An exposed leucine, set between a serine and a proline in a surface loop, marked the centre of the site on the target, an EfeO-type cupredoxin-like domain-containing protein from Micrococcaceae. The binder was a nanobody (VHH) of 118 residues. All structures and effects on binding were computational predictions, not measurements.

Target sequence: MKAIQARAALPLTAALLLVGCASGGGSPGASTAQGTATASATATETTTATTAGAAITIKDFDYGAPLTVAPGAVVTVTNKDTAGHTVTVDDGSAFDVNVRGNGGTATFTAPSLPGTYPYHCTYHPNMHGTLTVK

Starting nanobody: QVQLVEYGGGSVQAGGYLRLSCVASGSTSSIIITGWYRQAPGKERELVASITRGGSTNYADSVKGRFTISRDNAKNTVYLQMNSLKPEDTAVYYCAADSRLLPGGLYWGQGTQVTVSS

This is the structural model for those sequences.
Amino acid sequence: MKAIQARAALPLTAALLLVGCASGGGSPGASTAQGTATASATATETTTATTAGAAITIKDFDYGAPLTVAPGAVVTVTNKDTAGHTVTVDDGSAFDVNVRGNGGTATFTAPSLPGTYPYHCTYHPNMHGTLTVK
Amino acid sequence: QVQLVEYGGGSVQAGGYLRLSCVASGSTSSIIITGWYRQAPGKERELVASITRGGSTNYADSVKGRFTISRDNAKNTVYLQMNSLKPEDTAVYYCAADSRLLPGGLYWGQGTQVTVSS
Repeated sequence: MKAIQARAALPLTAALLLVGCASGGGSPGASTAQGTATASATATETTTATTAGAAITIKDFDYGAPLTVAPGAVVTVTNKDTAGHTVTVDDGSAFDVNVRGNGGTATFTAPSLPGTYPYHCTYHPNMHGTLTVK
Repeated sequence: QVQLVEYGGGSVQAGGYLRLSCVASGSTSSIIITGWYRQAPGKERELVASITRGGSTNYADSVKGRFTISRDNAKNTVYLQMNSLKPEDTAVYYCAADSRLLPGGLYWGQGTQVTVSS
């Protein structure tokens, strides 16, 4: 198996701090750092408009096409139904996310070991999907 | 923290069998998948088999029908039964665990040597 570098989580502007400004902190010693870019310590910012992220879109009680992802990829789930849904692995606890209806979103990290991972909705037992990690 | 220790490696003749054990300790409830990898000299490390907490298994094509992965939750142990061994199975075998404590990564054991002579 090749080692595949999964990109870190999508950049989420978790805190918008400040800009431009800098400034300001009231440091004793009269030395003020300026221009410090706000960075989420975990996010990598990229200007590439890549849409190659792994995504599941739920609509009409259906998870859509089977998805294949790299080990450890971050998967984004968007729920377009009014009902709430989950993405819950059938066997074990590798992933289990609750996604609110009406456009709610959630993310999970795909398993780190390759394999085929069937999943379901815990609210709607006949909703099924498959996540393949390779 | 999760720690993994492999047992059961050794030397056998082709056609023989071995059973490897991977004993987990530490935050074992965080483990969601356990797998066995192997690395032969000069080769990349490859997945051999994996088992989820719920018992679902996956196997590399090269070992299907010969190797069986299983688990004993009470002992925090995952086994690899290796039957019909071939010289090509000679490698260091590593246990690996996918844990909620290390998303996107794996905990690794130190490895145990398996040698199959013809």

Residues were numbered sequentially along each chain, not by an antibody scheme. In the starting model, target Leu113 was surrounded by binder Ile33 (CDR1), Tyr37 (framework) and Leu106 (CDR3), while binder Leu47 rested on target Pro114. Binder Asp98 and Gly105 hydrogen-bonded to target Ser112. Along a second target loop, Asp91, Ser93 and Ala94 met binder Ser56, Arg100 and Ile32, respectively. Each variant carried mutations in the nanobody and was compared with its parent, the best design up to that point.

S56R/G105E was predicted to impair binding. Ser56 in CDR2 had hydrogen-bonded to target Asp91 through both backbone and side chain, and the Gly105 backbone to target Ser112. Arginine might in principle have paired with the aspartate, but the variant could not be placed reliably, leaving no evidence for a salt bridge.

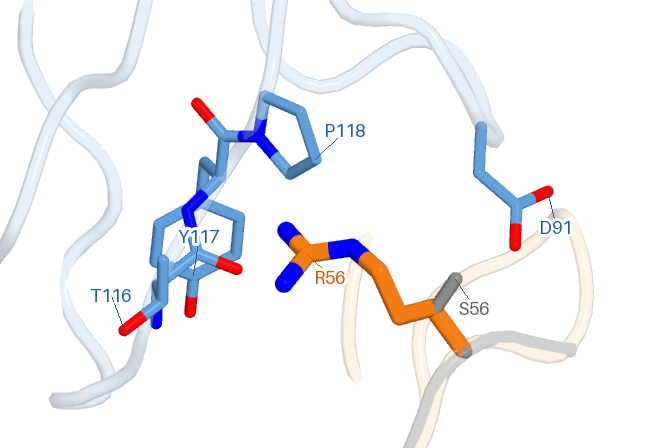
S56R is overlaid on the parent's pose near target Asp91, Thr116, Tyr117 and Pro118, with the old side chain gray, the new one orange and target residues blue. Throughout, dashed lines are the polar contacts of just the one model drawn; the text goes by what most predictions agree on, which may be fewer bonds.

I33L/G105K was also expected to weaken binding. Ile33 had lain against target Pro111, Leu113 and Tyr117, and no dependable arrangement emerged for the variant. Leucine keeps the hydrophobicity but branches differently, which may have spoiled the fit, although the lysine could equally have been responsible.

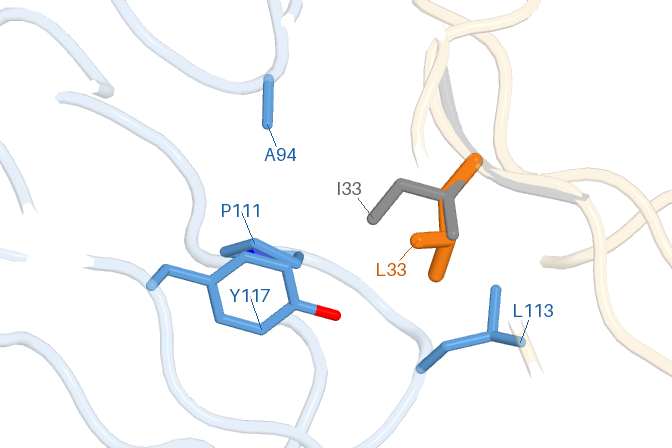
I33L is superimposed on the parent's pose beside target Ala94, Pro111, Leu113 and Tyr117.

Predicted binding fell with G35V/G104D. Gly35 in CDR1 had only grazed target Leu113, and Gly104 in CDR3 had brushed target Gly72, Thr109 and Ser112. The new complex was uncertain; either glycine may have provided clearance or a backbone conformation that its replacement could not.

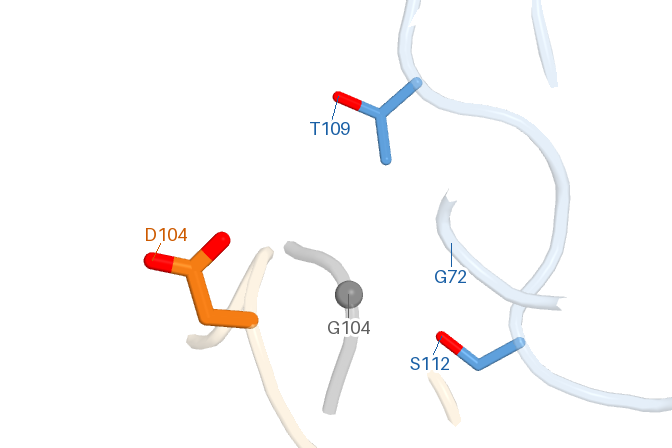
G104D from G35V/G104D is laid onto the parent's pose near target Gly72, Thr109 and Ser112.

G55A/G104D likewise impaired binding in the prediction. Gly55 in CDR2 had lightly touched target Asp91, and the variant had no well-defined position on the target. The recurrence of G104D cast suspicion on the aspartate, but it was never tested alone.

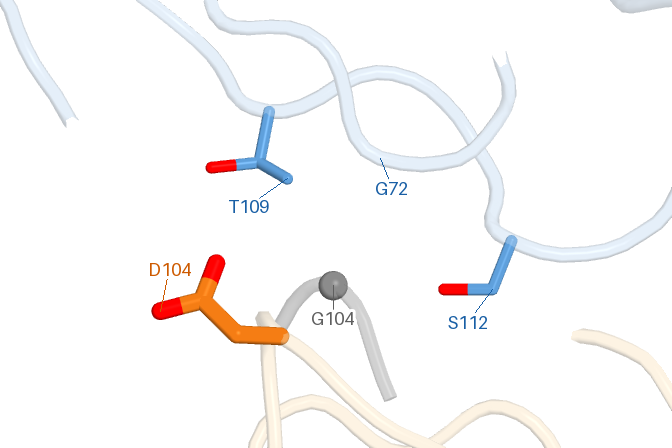
G104D from G55A/G104D appears on the parent's pose with target Gly72, Thr109 and Ser112.

The CDR2 pair G54Q/S56K was computed to bind less well. Gly54 had skirted target Asp91 and Gly92, and lysine removed the Ser56 hydroxyl that bonded to Asp91. The new contacts were unreliable, but neither variant with a long, basic residue at position 56 had benefited from the nearby acid.

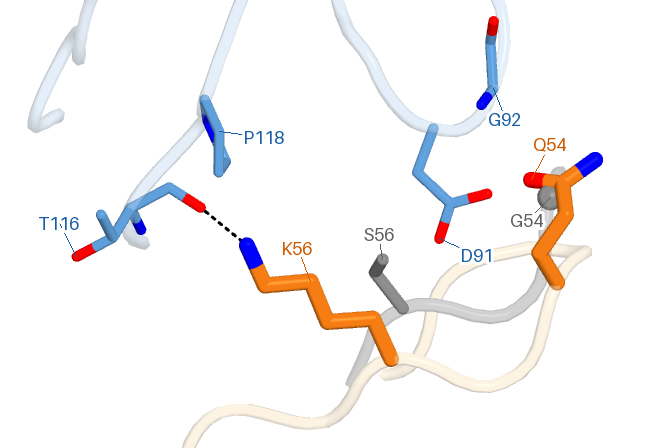
G54Q and S56K are shown with target Asp91, Gly92, Thr116 and Pro118.

I32V/R53A was predicted to improve binding and replaced the starting design as the parent. The smaller Val32 in CDR1 still packed against target Ala94. Arg53 in CDR2 had scarcely reached target Ser93, and alanine made no persistent contact. The nanobody adopted a different pose, so trimming these side chains may have let it settle more favorably, though the local contacts did not explain the gain.

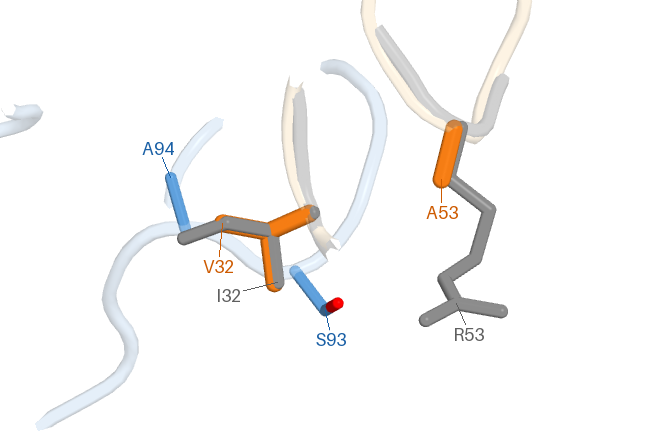
I32V and R53A are shown beside target Ser93 and Ala94, with the old binder laid onto the new pose.

Against this parent, G105E/L106P sharply impaired predicted binding. Gly105 had made a backbone hydrogen bond to target Ser112, and Leu106 had covered target Ser112 and Leu113. No trustworthy complex was obtained. Proline restricts the backbone and lacks leucine's reach, so it may have distorted this part of CDR3, but its effect was inseparable from that of the glutamate.

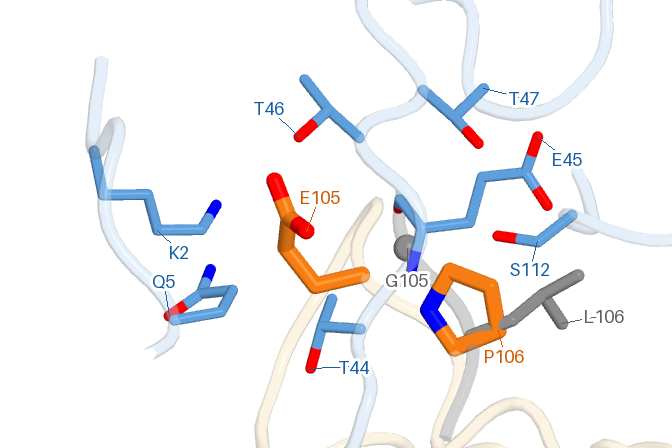
G105E and L106P are overlaid on the parent's pose with target Ser112, Lys2, Gln5 and Thr44 to Thr47.

I33D alone was predicted to impair binding severely. It put a carboxylate where isoleucine had met target Pro111, Leu113 and Tyr117, and the nanobody could no longer be positioned with confidence. Burying a charge against this largely nonpolar patch would probably cost both hydration and hydrophobic packing.

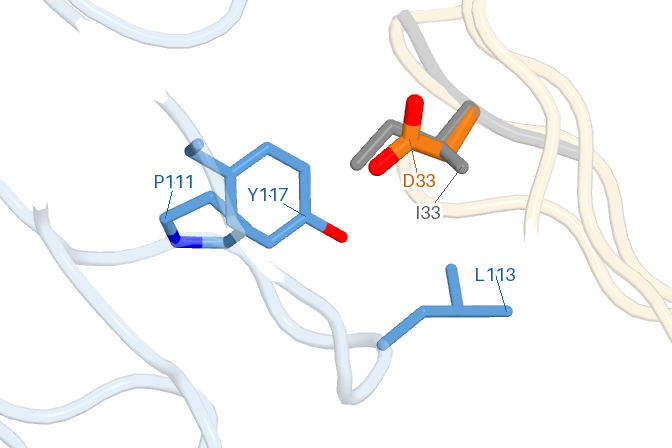
I33D is set on the parent's pose facing target Pro111, Leu113 and Tyr117.

N58Q/L102R greatly improved predicted binding, and both mutations were carried forward. Asn58 in CDR2 had rested on target Gly115. In a shifted pose, Gln58 kept that contact, packed against target Thr116 and hydrogen-bonded to its backbone, plausibly because the extra methylene brought the amide within reach of the strand. Position 102 in CDR3 had no stable contact before or after. The contacts thus pointed to glutamine, although no variant separated the two mutations.

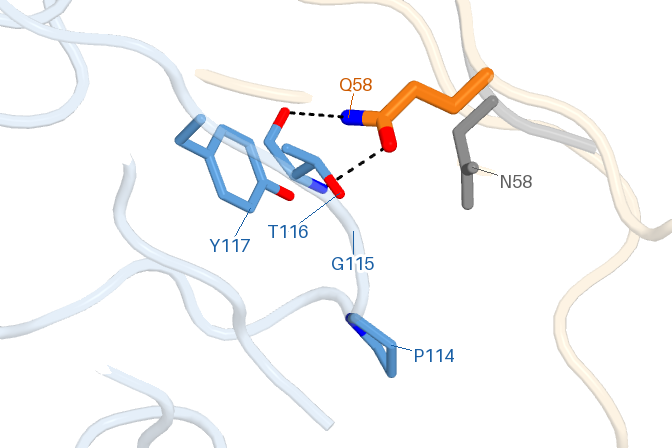
N58Q is shown alongside target Pro114, Gly115, Thr116 and Tyr117.

A large loss of binding was predicted for G35N/G54S. Both glycines had made only glancing contact, Gly35 with target Leu113 and Gly54 with target Asp91 and Gly92. The variant's placement was doubtful, but crowding near the leucine or strain in the CDR2 turn were possible causes. A light contact need not mean that there is room to fill.

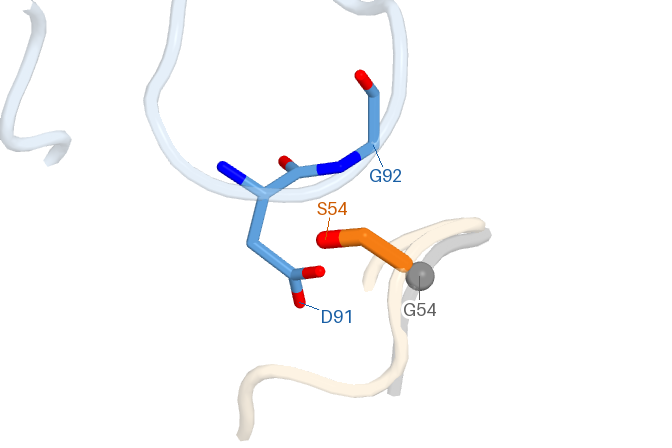
G54S is superimposed on the parent's pose next to target Asp91 and Gly92.

I33W/Q58H was expected to impair binding strongly. It altered both the residue lying on target Pro111, Leu113 and Tyr117 and the one bonded to the target Thr116 backbone, and yielded no credible pose. Tryptophan may have been too bulky, and histidine may have lacked glutamine's reach and flexibility.

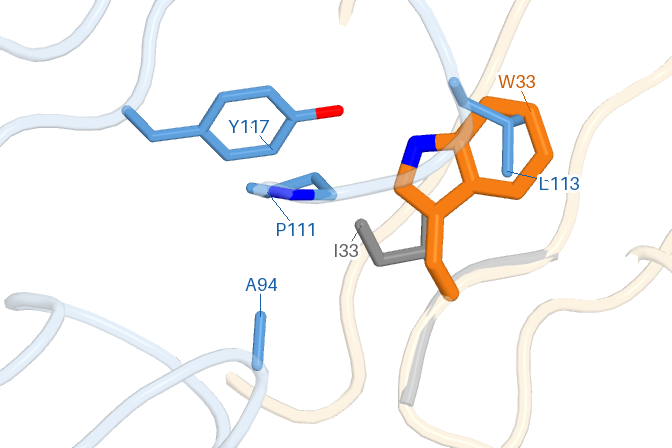
I33W is laid onto the parent's pose among target Ala94, Pro111, Leu113 and Tyr117.

With S50G/R100G, computed binding dropped steeply. In this parent, Ser50 in CDR2 only brushed target Leu113, and Arg100 in CDR3 only brushed target Ser93. Such marginal contacts did not account for the loss, and the variant's own were indeterminate. The added glycines may have loosened the binding loops.

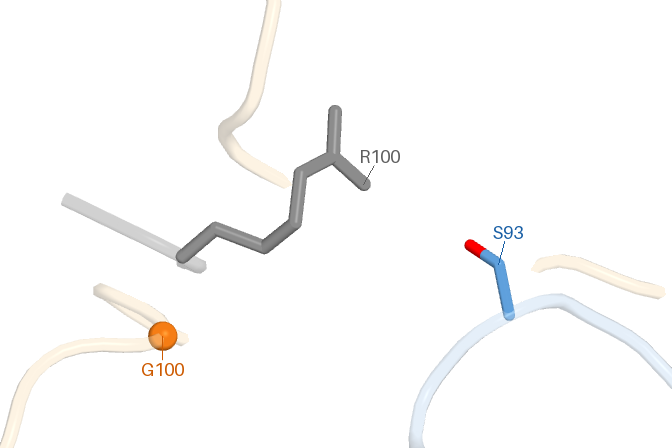
R100G is overlaid on the parent's pose near target Ser93.

I33A/G105Q was predicted to impair binding markedly. Ala33 lost target Pro111 and Tyr117 and hardly reached Leu113, whereas Gln105 preserved the backbone hydrogen bond to target Ser112. Binder Ser56 also stopped packing against target Asp91. New contacts from binder Asp98 to target Leu113 and binder Pro103 to target Thr109 did not compensate. The gap left at position 33 seemed the likelier cause, though it was not isolated.

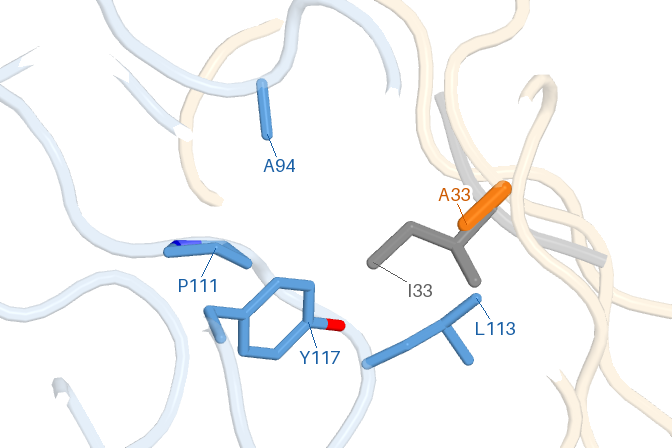
I33A is shown with target Ala94, Pro111, Leu113 and Tyr117.

A53N was predicted to improve binding greatly and became the parent. Where alanine had made no lasting contact, Asn53 packed against target Gly92 and hydrogen-bonded to both the backbone and side chain of target Ser93. The pose shifted, and binder Ile33 gained a contact with target Ala94. A short amide, able to donate and accept hydrogen bonds, appeared to suit this loop better than alanine or the original long arginine.

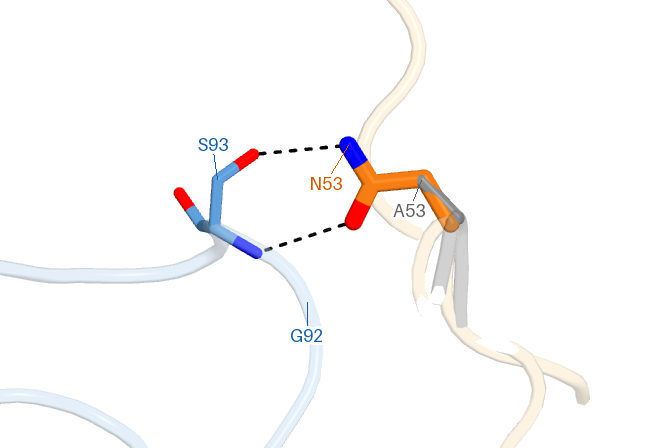
A53N is shown beside target Gly92 and Ser93, with the old binder laid onto the new pose.

I33T/R100M left predicted binding much weaker. Thr33 retained target Leu113 but lost Ala94, Pro111 and Tyr117. Arg100, which in this parent hydrogen-bonded to the backbone and side chain of target Ser93, gave way to a methionine that lay against target Ala6 and Arg7 instead. Binder Asp98 gained packing with target Leu113, and binder Gly104 a backbone bond to target Ser112, but these apparently could not offset the combined nonpolar and polar losses.

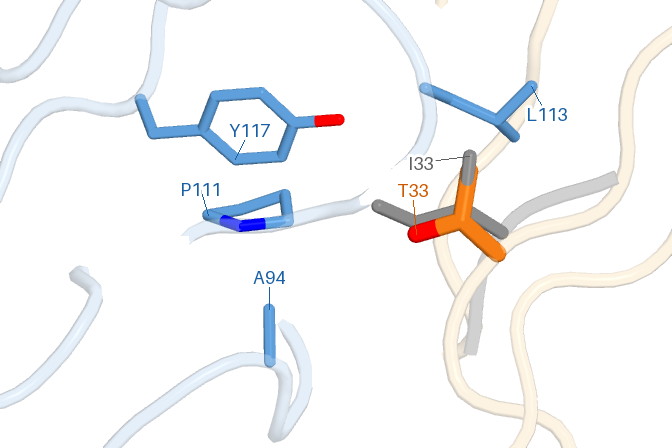
I33T is drawn with target Ala94, Pro111, Leu113 and Tyr117.

On its own, L106N was computed to impair binding heavily. Leu106 had packed against target Ser112 and Leu113, and without it the complex was poorly defined. Asparagine is branched like leucine but polar, which suggested that this position needed a hydrophobic surface to cover the target's leucine.

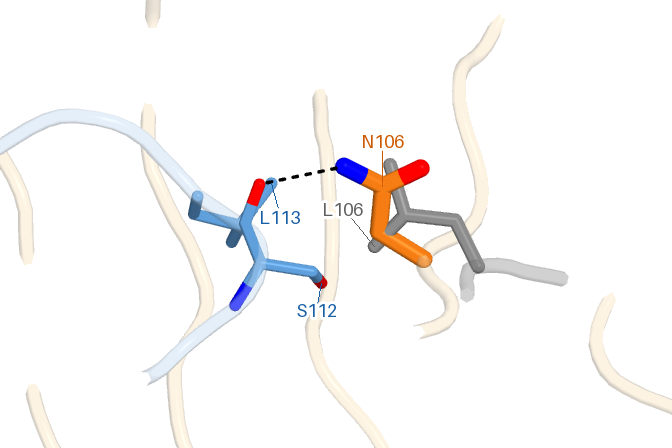
L106N is shown next to target Ser112 and Leu113.

G54K was predicted to impair binding and was not retained. Lysine packed against target Gly92, which glycine had merely grazed, but the pose shifted. Binder Ser56 lost its backbone and side-chain hydrogen bonds to target Asp91, and binder Ile33 lost target Ala94. The new contact seemed to have come at the expense of more valuable ones.

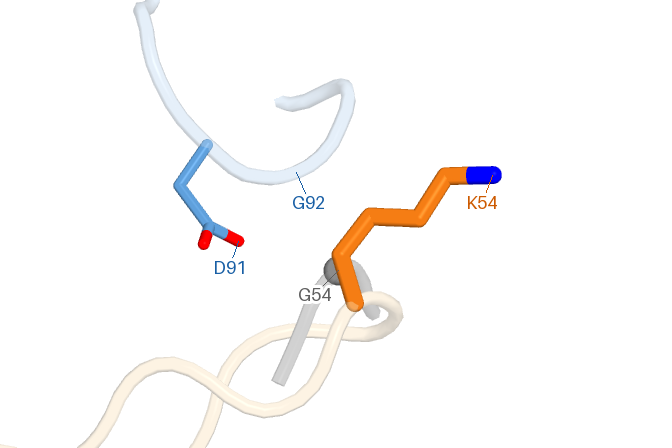
G54K is shown near target Asp91 and Gly92.

The best design overall was the A53N variant, which carried I32V/R53N/N58Q/L102R relative to the starting nanobody. It was predicted to bind far better than the start, and its interface was modelled with confidence.

Final nanobody: QVQLVEYGGGSVQAGGYLRLSCVASGSTSSIVITGWYRQAPGKERELVASITNGGSTQYADSVKGRFTISRDNAKNTVYLQMNSLKPEDTAVYYCAADSRLRPGGLYWGQGTQVTVSS

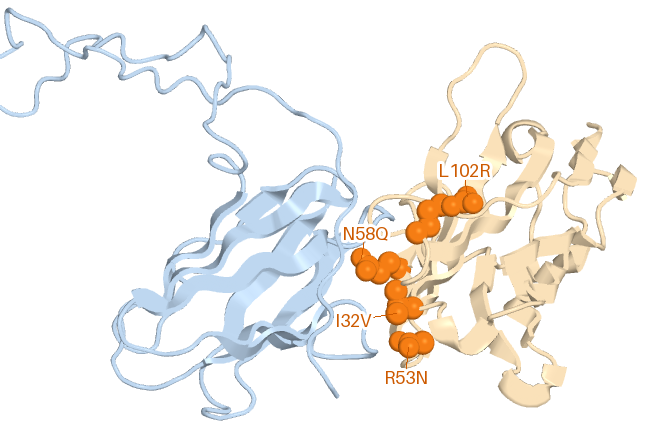
The whole final complex is shown with the target pale blue, the binder pale orange and the side chains that differ from the start as orange spheres.

Taken together, the predictions favored a hydrophobic centre bordered by neutral hydrogen-bonding side chains. At the centre, binder Ile33, Tyr37, Leu47 and Leu106 enclosed target Leu113. Position 33 was best served by isoleucine and position 106 by leucine, and a single charged or polar replacement, respectively, was very costly. At the border, the models favored binder Asn53 against target Gly92 and Ser93 and, with less direct evidence, binder Gln58 against the target Thr116 backbone, while valine sufficed at binder position 32. Target Asp91 was held by binder Thr52, Ser56 and the Gly55 backbone, target Ser93 also by binder Arg100, and target Ser112 by binder Asp98 and the Gly105 backbone. Besides polar substitutions at the centre, the predictions argued against changing the size or shape of binder residue 33, placing long basic side chains at 56, and replacing the glycines at 35, 54, 55, 104 and 105, although among these glycines only Gly54 was mutated alone.